The target was a cyclic nucleotide-binding domain-containing protein from Chloroflexota.

Target sequence: MVSTELLRRYPFFSGLSRDHINTLAKISDELSLEADQYFFHEEEVLNHFYLIVEGAVGIIFKLPERDVKHSISEQFARDIKTRDLVLSTVGSGDVFGWSGLIPPYKATAGAKAITPCRVIAIGSQELVGIFEEDYQFGYLMTQKAAQVIRDRLRDLRIESLAFIAE

Starting minibinder sequence: SRADLRRLLRNPDFRRVLRRYIRQQGRLVDRLFDNGPSFSGRQIQRLARAMWRVDDNFQRQYRGFLRAIRQ

Folding the sequences together gives this model.
Amino acid sequence: MVSTELLRRYPFFSGLSRDHINTLAKISDELSLEADQYFFHEEEVLNHFYLIVEGAVGIIFKLPERDVKHSISEQFARDIKTRDLVLSTVGSGDVFGWSGLIPPYKATAGAKAITPCRVIAIGSQELVGIFEEDYQFGYLMTQKAAQVIRDRLRDLRIESLAFIAE
Amino acid sequence: SRADLRRLLRNPDFRRVLRRYIRQQGRLVDRLFDNGPSFSGRQIQRLARAMWRVDDNFQRQYRGFLRAIRQ
Repeated sequence: MVSTELLRRYPFFSGLSRDHINTLAKISDELSLEADQYFFHEEEVLNHFYLIVEGAVGIIFKLPERDVKHSISEQFARDIKTRDLVLSTVGSGDVFGWSGLIPPYKATAGAKAITPCRVIAIGSQELVGIFEEDYQFGYLMTQKAAQVIRDRLRDLRIESLAFIAE
Repeated sequence: SRADLRRLLRNPDFRRVLRRYIRQQGRLVDRLFDNGPSFSGRQIQRLARAMWRVDDNFQRQYRGFLRAIRQ
């Protein structure tokens, strides 16, 4: 459980009713991770989505180490040496793990603390159950997730244009 | 990372994939904001699932390109 005052600091929660904010506060907890700790890995079923209070989180996927030979027993046991490749970095006020709200509730990428992080972990499965009785809440939360995607698309367009201009 | 993105932008196949992703995802997001107030809960869920699939497909393609530039 977190305070509603903590949630109100972040634009992600703007436009939600007092009752919706109270619900979110009840199903949320603060969580701290050290650098290099994982929030989740790709393909995991998610039980939370996250808003960053402080720190930087890397959206990652694992690549096999190309310069490392793997023994047959490592390959059989799935003990292949890997490294993390950071696709993007998100920071304070940003949301990640929104796939926890959408069937099949699976992460499309991993998430790892790049720095020490404080986050608000929000119970995504609890919300999915609540949306069955409160369709407006479900719409508003989907709209919030879509805004995150819209901002990401804008950033990708900017990066593509910056490449051309260089 | 930004450095990886810039390396991949030199590849015309990647630029094609990126443009397609931006277009596909942009259409779904625009539909949600333009038409969402009139959609049923089921229509909203279907749209959200489509956005998830487009993102998942792009992430898999992006991994393939990154793997290739690392040899």

All structures and binding outcomes here came from computation, and none was measured.

## Variant 1

p.Pro37Phe and p.Arg49Tyr on the target: probable severe impairment. In the starting binder, Pro37 in helix 2 had rested against target Tyr139, and Arg49 in helix 3 against target Pro103. With aromatic rings at both positions, the binder could not be placed reliably, so neither the new contacts nor the responsible mutation could be identified.

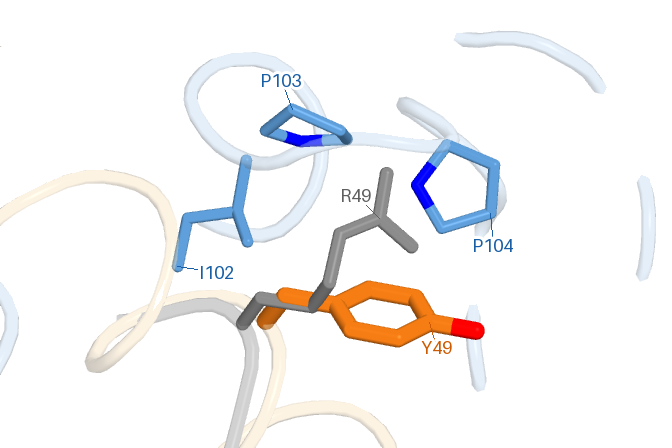
Binder p.Arg49Tyr beside target Ile102, Pro103 and Pro104, with the old side chain gray, the new one orange and target residues blue. Here and below, any dashes link polar atoms that lie close in one sampled model; the text counts only contacts that most of the models share.

## Variant 2

In terms of predicted binding, p.Ile44Ala was a step backward from the starting design. Alanine in helix 3 still met target Tyr139 and Thr142, as isoleucine had, but binder Pro37 lost Tyr139 while binder Phe39 picked it up. A lone methyl group probably filled this spot too poorly.

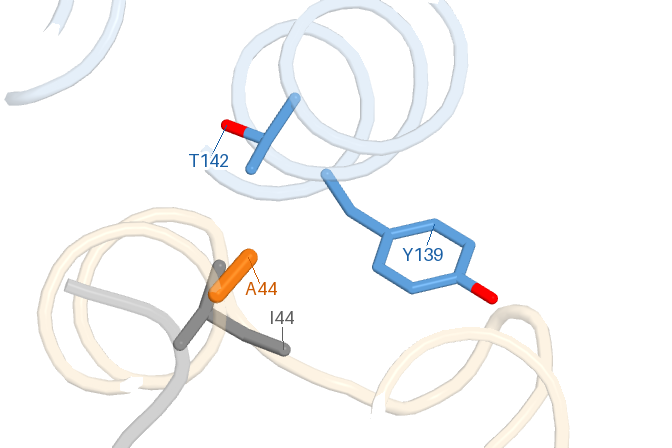
Binder p.Ile44Ala with target Tyr139 and Thr142.

## Variant 3

It would seem that p.Leu9Phe left predicted affinity much higher. Both side chains reached from helix 1 to target Glu159, Ser160 and Phe163, but the broader ring plausibly covered that helical surface better. Binder Arg2 and Leu5 also settled against Phe163, and binder Arg15 against target Ile164. This packing apparently outweighed the lost salt bridges from binder Arg2 and Arg6 to Glu159. The mutation was carried forward.

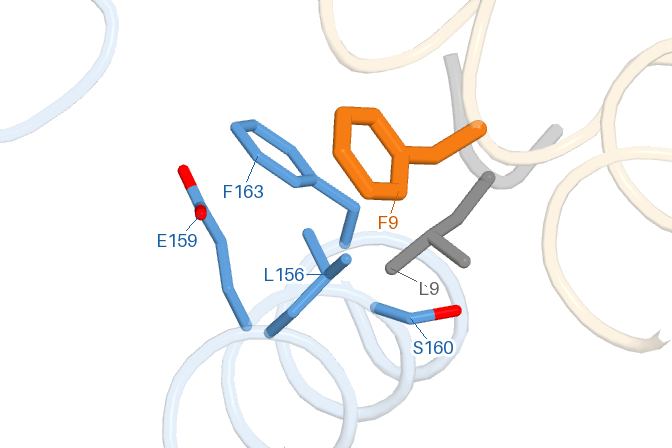
Binder p.Leu9Phe with target Leu156, Glu159, Ser160 and Phe163.

## Variant 4

p.Arg2Asn, p.Phe58Tyr and p.Arg63Met on the target: probable impairment. Asn2 in helix 1 gave up arginine's salt bridge to target Glu166. In helix 3, Met63 packed against target Phe61 and Leu63 but could not pair with target Glu42, while residue 58 only grazed target Leu156 in either form. Lost charge pairing was a plausible cause, though no mutation was isolated.

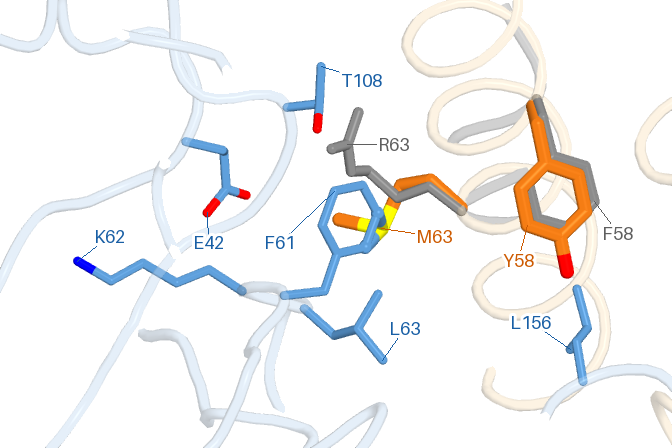
Binder p.Arg63Met and p.Phe58Tyr with target Glu42, Phe61, Leu63 and Leu156 among the residues drawn.

## Variant 5

In terms of predicted binding, p.Arg10Lys with p.Ala48Arg was a long step backward from the best design so far. Lys10 in helix 1 kept a hydrogen bond to the backbone of target Glu166 but lost the one to Phe163. Arg48 in helix 3 retained alanine's contact with target Ile102 and added a hydrogen bond to target Thr142, yet binder Asp55 lost target Trp98 and Thr108. The bulky arginine may have displaced the helix, although Lys10 could have shared the blame.

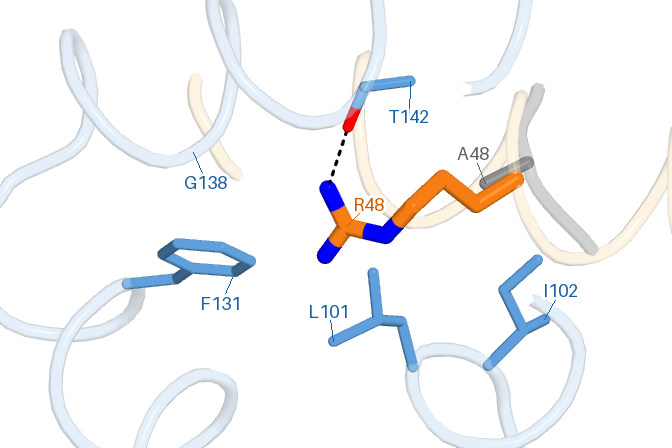
Binder p.Ala48Arg with target Leu101, Ile102, Phe131, Gly138 and Thr142.

## Variant 6

It would seem that p.Ser1Gly with p.Ala48Gly left predicted affinity higher. The binder's first residue had no stable contact before or after. Gly48 only brushed target Ile102 and Pro103, where alanine had packed against Ile102. Removing the methyl group might have let helix 3 sit more comfortably, but the contacts did not explain the gain. Both mutations were kept.

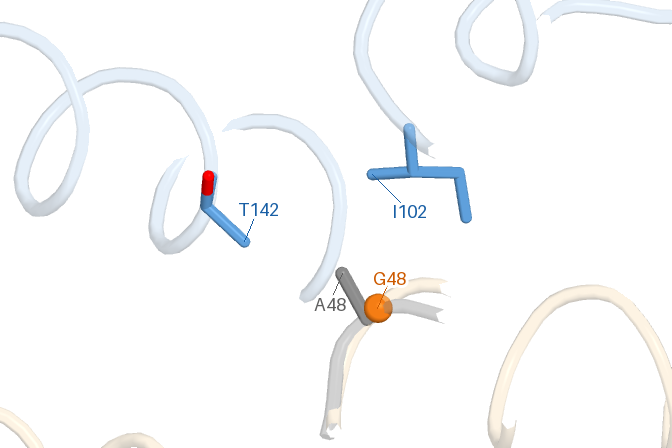
Binder p.Ala48Gly with target Ile102 and Thr142.

## Variant 7

p.Phe9Gln on the target: probable impairment. Glutamine still touched target Phe163 but lost the ring's contact with Ser160, and binder Arg2 and Leu5 came away from Phe163. A flexible, polar side chain seemed a poor centre for this cluster.

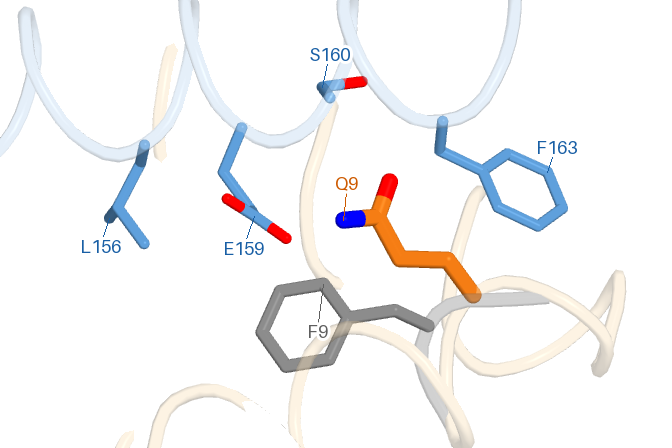
Binder p.Phe9Gln with target Leu156, Glu159, Ser160 and Phe163.

## Variant 8

In terms of predicted binding, the combination of p.Arg10Lys, p.Tyr21Gln and p.Gly36Asn was a step backward. Lys10 lost arginine's hydrogen bonds to the backbone of target Phe163 and Glu166. In helix 2, Gln21 held target Leu153 but not Leu156, both of which tyrosine had covered, and Asn36 lost glycine's faint contact with target Tyr139. Any of these could have contributed.

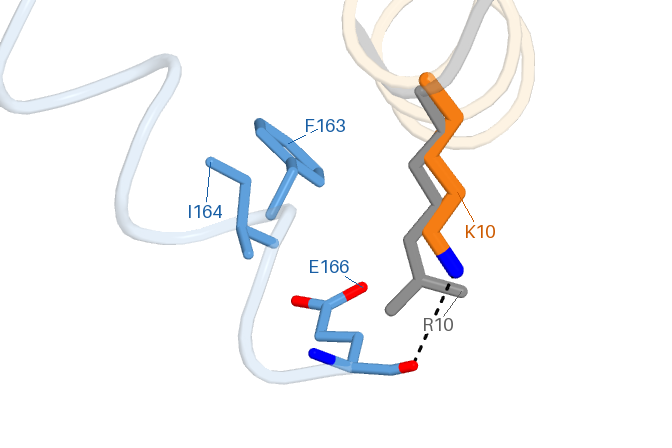
Binder p.Arg10Lys with target Phe163, Ile164 and Glu166.

## Variant 9

It would seem that p.Gln59Asn left predicted affinity about where it was. The shorter amide in helix 3 stayed against target Phe61 and traded packing on target Thr108 for hydrogen bonds to its side chain and backbone. Binder Asp55 meanwhile lost its packing on Thr108, so the changes may have cancelled. Gln59 was retained.

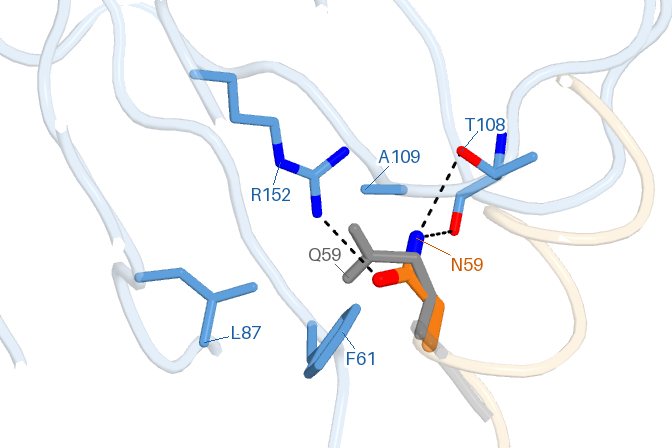
Binder p.Gln59Asn with target Phe61, Leu87, Thr108, Ala109 and Arg152.

## Variant 10

p.Ile44Val on the target: probable wash. Isoleucine had been touching target Thr142, and valine reached Tyr139 as well. Unlike alanine, valine preserved the branched shape, which apparently sufficed. The best design so far was unchanged.

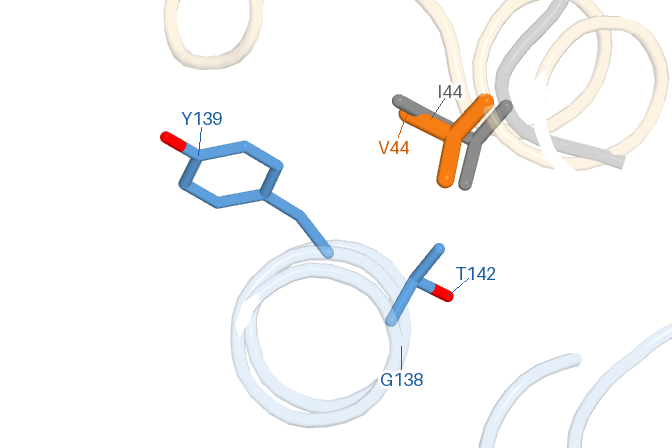
Binder p.Ile44Val with target Gly138, Tyr139 and Thr142.

## Variant 11

In terms of predicted binding, the combination of p.Asn35Asp, p.Ile44Val and p.Arg63Lys was an improvement over the best design so far. Lys63 preserved arginine's contacts with target Glu42 and Phe61, adding packing on target Leu63 and a hydrogen bond to the backbone of target Lys62. Residue 35 in helix 2 made no lasting contact in either form. Val44 again met target Tyr139 and Thr142, and binder Leu32 gained a backbone hydrogen bond with Tyr139.

Since valine alone had been neutral, Lys63 was an appealing but unproven explanation. All three mutations were carried forward.

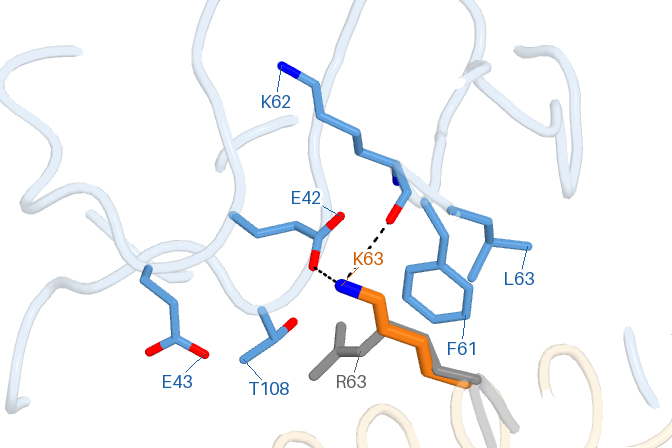
Binder p.Arg63Lys with target Glu42, Glu43, Phe61, Lys62, Leu63 and Thr108.

## Variant 12

It would seem that p.Arg6Glu, p.Phe39Lys and p.Gln59Asn together left predicted affinity lower. Glu6 in helix 1 lost arginine's salt bridge to target Glu166, bringing negative charge to an acidic region. Lys39, in the loop after helix 2, gained contact with target Tyr139 while binder Pro37 lost it. Asn59 repeated its earlier hydrogen bonds to target Thr108 and had been neutral alone, so the other two mutations were likelier causes.

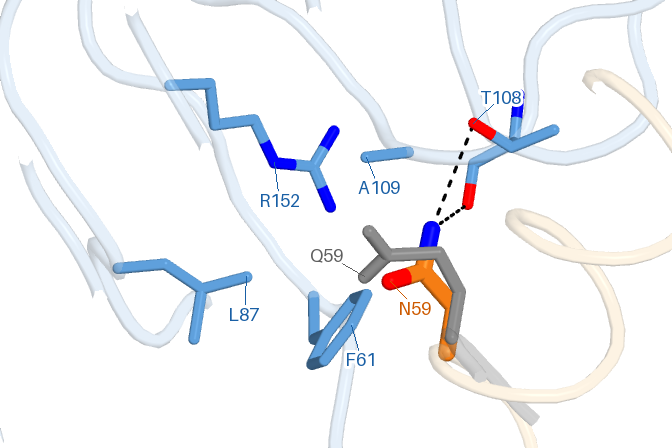
Binder p.Gln59Asn with target Phe61, Leu87, Thr108, Ala109 and Arg152.

## Variant 13

p.Val44Thr on the target: probable wash. Threonine held target Thr142 but let go of Tyr139, and binder Leu32 lost its backbone hydrogen bond there. Threonine is shaped like valine, suggesting that branched bulk mattered more here than a wholly nonpolar surface. Val44 stayed.

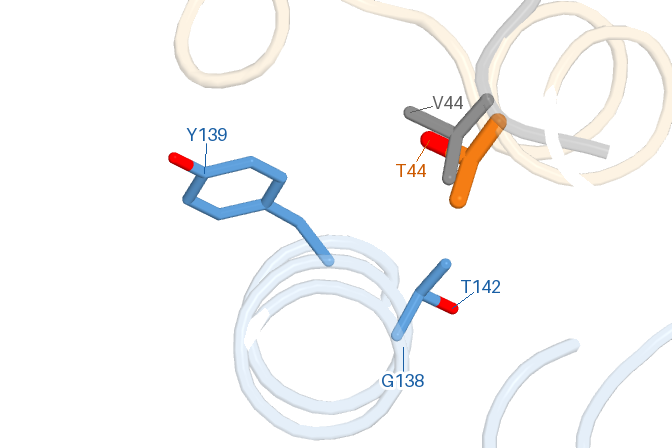
Binder p.Val44Thr with target Gly138, Tyr139 and Thr142.

## Variant 14

In terms of predicted binding, p.Gln25Lys was a large step backward. Lysine in helix 2 lay against target Ile149 and Leu153 just as glutamine had, but binder Leu32, Val44 and Met51 lost contacts with target Tyr139 or Ala146. A positive charge was probably unwelcome on this hydrophobic patch, especially with target Arg150 and Arg152 in the same helix.

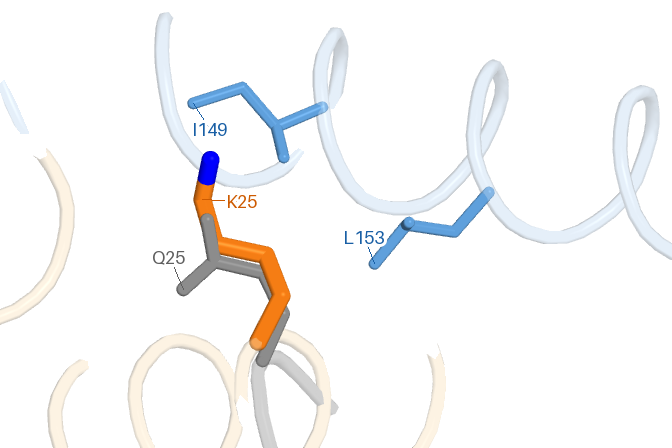
Binder p.Gln25Lys with target Ile149 and Leu153.

## Variant 15

It would seem that p.Phe9Thr, p.Asp13Arg and p.Gln25Lys together left predicted affinity far lower. The smaller Thr9 lost target Glu159, and neighbouring binder Arg10 lost its hydrogen bonds to the target backbone. Residue 13 in helix 2 had no stable contact either way, and Lys25 kept target Leu153 but not Ile149. Lys25 had been very damaging alone, so the cost of the others could not be judged.

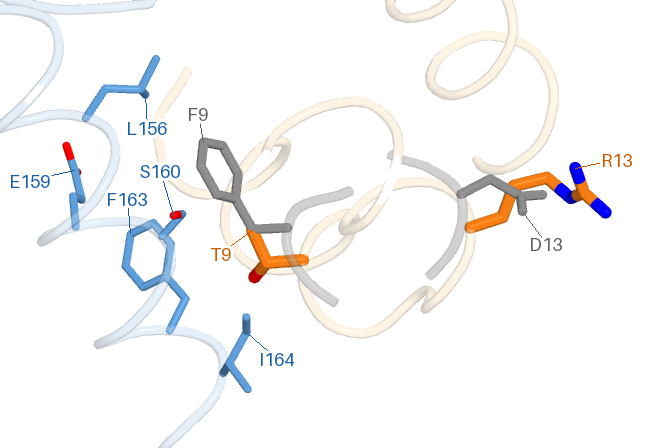
Binder p.Phe9Thr and p.Asp13Arg with target Leu156, Glu159, Ser160, Phe163 and Ile164.

## Variant 16

p.Phe39Lys and p.Leu47Ile on the target: probable severe impairment. Lys39 again reached target Tyr139, while binder Leu32 and Pro37 stopped packing against it. Residue 47 in helix 3 stayed off the target. Neither original side chain had made a lasting target contact, so the mutations may have disturbed the binder's own packing.

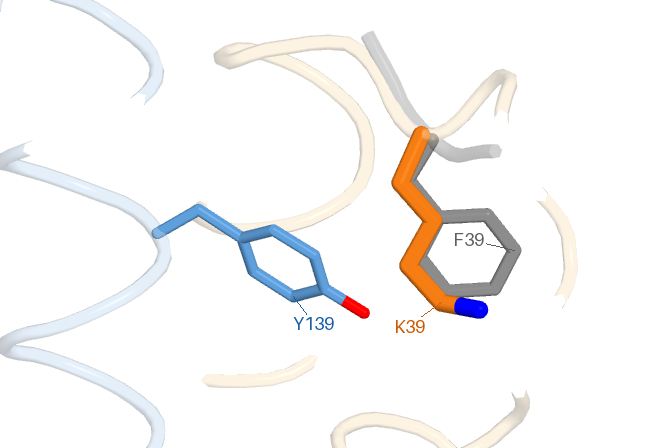
Binder p.Phe39Lys with target Tyr139.

## Variant 17

In terms of predicted binding, p.Asp4Glu was neither a gain nor a loss. The longer acid in helix 1 gave up aspartate's salt bridge to target Arg66 and only skimmed target Leu85, while binder Arg10 gained a hydrogen bond to the backbone of target Ile164. The salt bridge appeared dispensable or easily offset. Asp4 was retained.

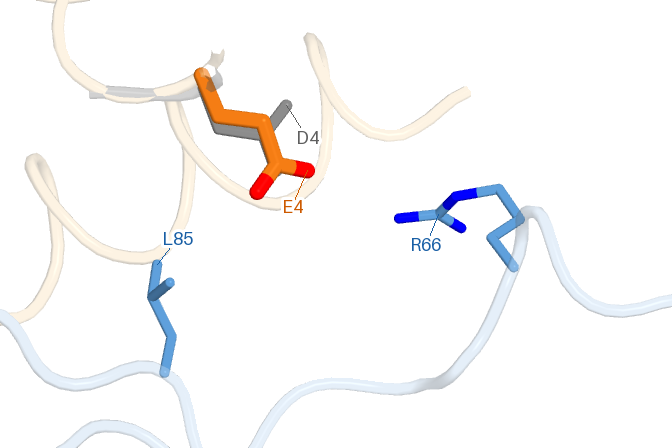
Binder p.Asp4Glu with target Arg66 and Leu85.

## Variant 18

It would seem that p.Arg19Leu with p.Phe39Lys left predicted affinity much lower. Neither position 19 in helix 2 nor position 39 held the target steadily, before or after. Yet binder Val44, Met51 and Trp52 lost target Tyr139, Ala146 and Ile102, respectively. Every variant containing Lys39 had fared worse, hinting that Phe39 supported the binder's fold, though it was never changed alone.

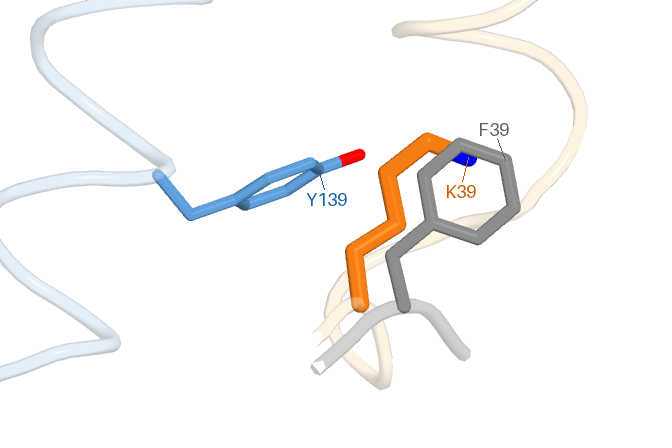
Binder p.Phe39Lys with target Tyr139.

## Final design

Variant 11 was the best overall, with far better predicted binding than the start. It carried p.Ser1Gly, p.Leu9Phe, p.Asn35Asp, p.Ile44Val, p.Ala48Gly and p.Arg63Lys.

Final sequence: GRADLRRLFRNPDFRRVLRRYIRQQGRLVDRLFDDGPSFSGRQVQRLGRAMWRVDDNFQRQYKGFLRAIRQ

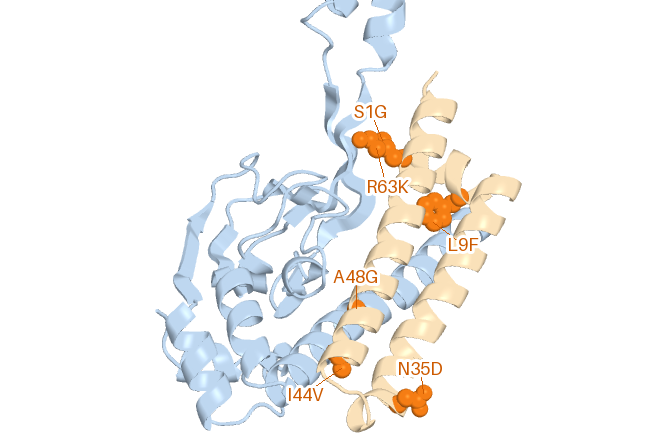
The final complex, with the target pale blue, the binder pale orange and side chains that differ from the start as orange spheres.

## What the predictions favored

In helix 1, the predictions most clearly favored an aromatic ring at binder position 9, against target Glu159, Ser160 and Phe163. Less directly, they favored arginines at positions 2, 6 and 10, near target Phe163 and Glu166.

Binder helix 2 covered the target's helical face from Tyr139 to Arg157 with Leu18, Tyr21, Ile22, Gln25, Val29, Leu32, Phe33 and Pro37. Neutral glutamine was strongly preferred to lysine at position 25.

In helix 3, the predictions favored a branched side chain at 44 against target Tyr139 and Thr142, probably a very small residue at 48 beside target Ile102, and a positive one at 63 for target Glu42. Binder Trp52 on the target's Ile102–Thr108 loop, Asp55 at Thr108, and Tyr62 and Leu66 on the target's strands also carried the modelled interface, but were never varied.

The predictions argued against glutamine at binder position 9, lysine at 25 and alanine at 44. From combined mutations only, they also cautioned against an acid at 6, arginine at 48 and lysine in place of Arg10 or Phe39.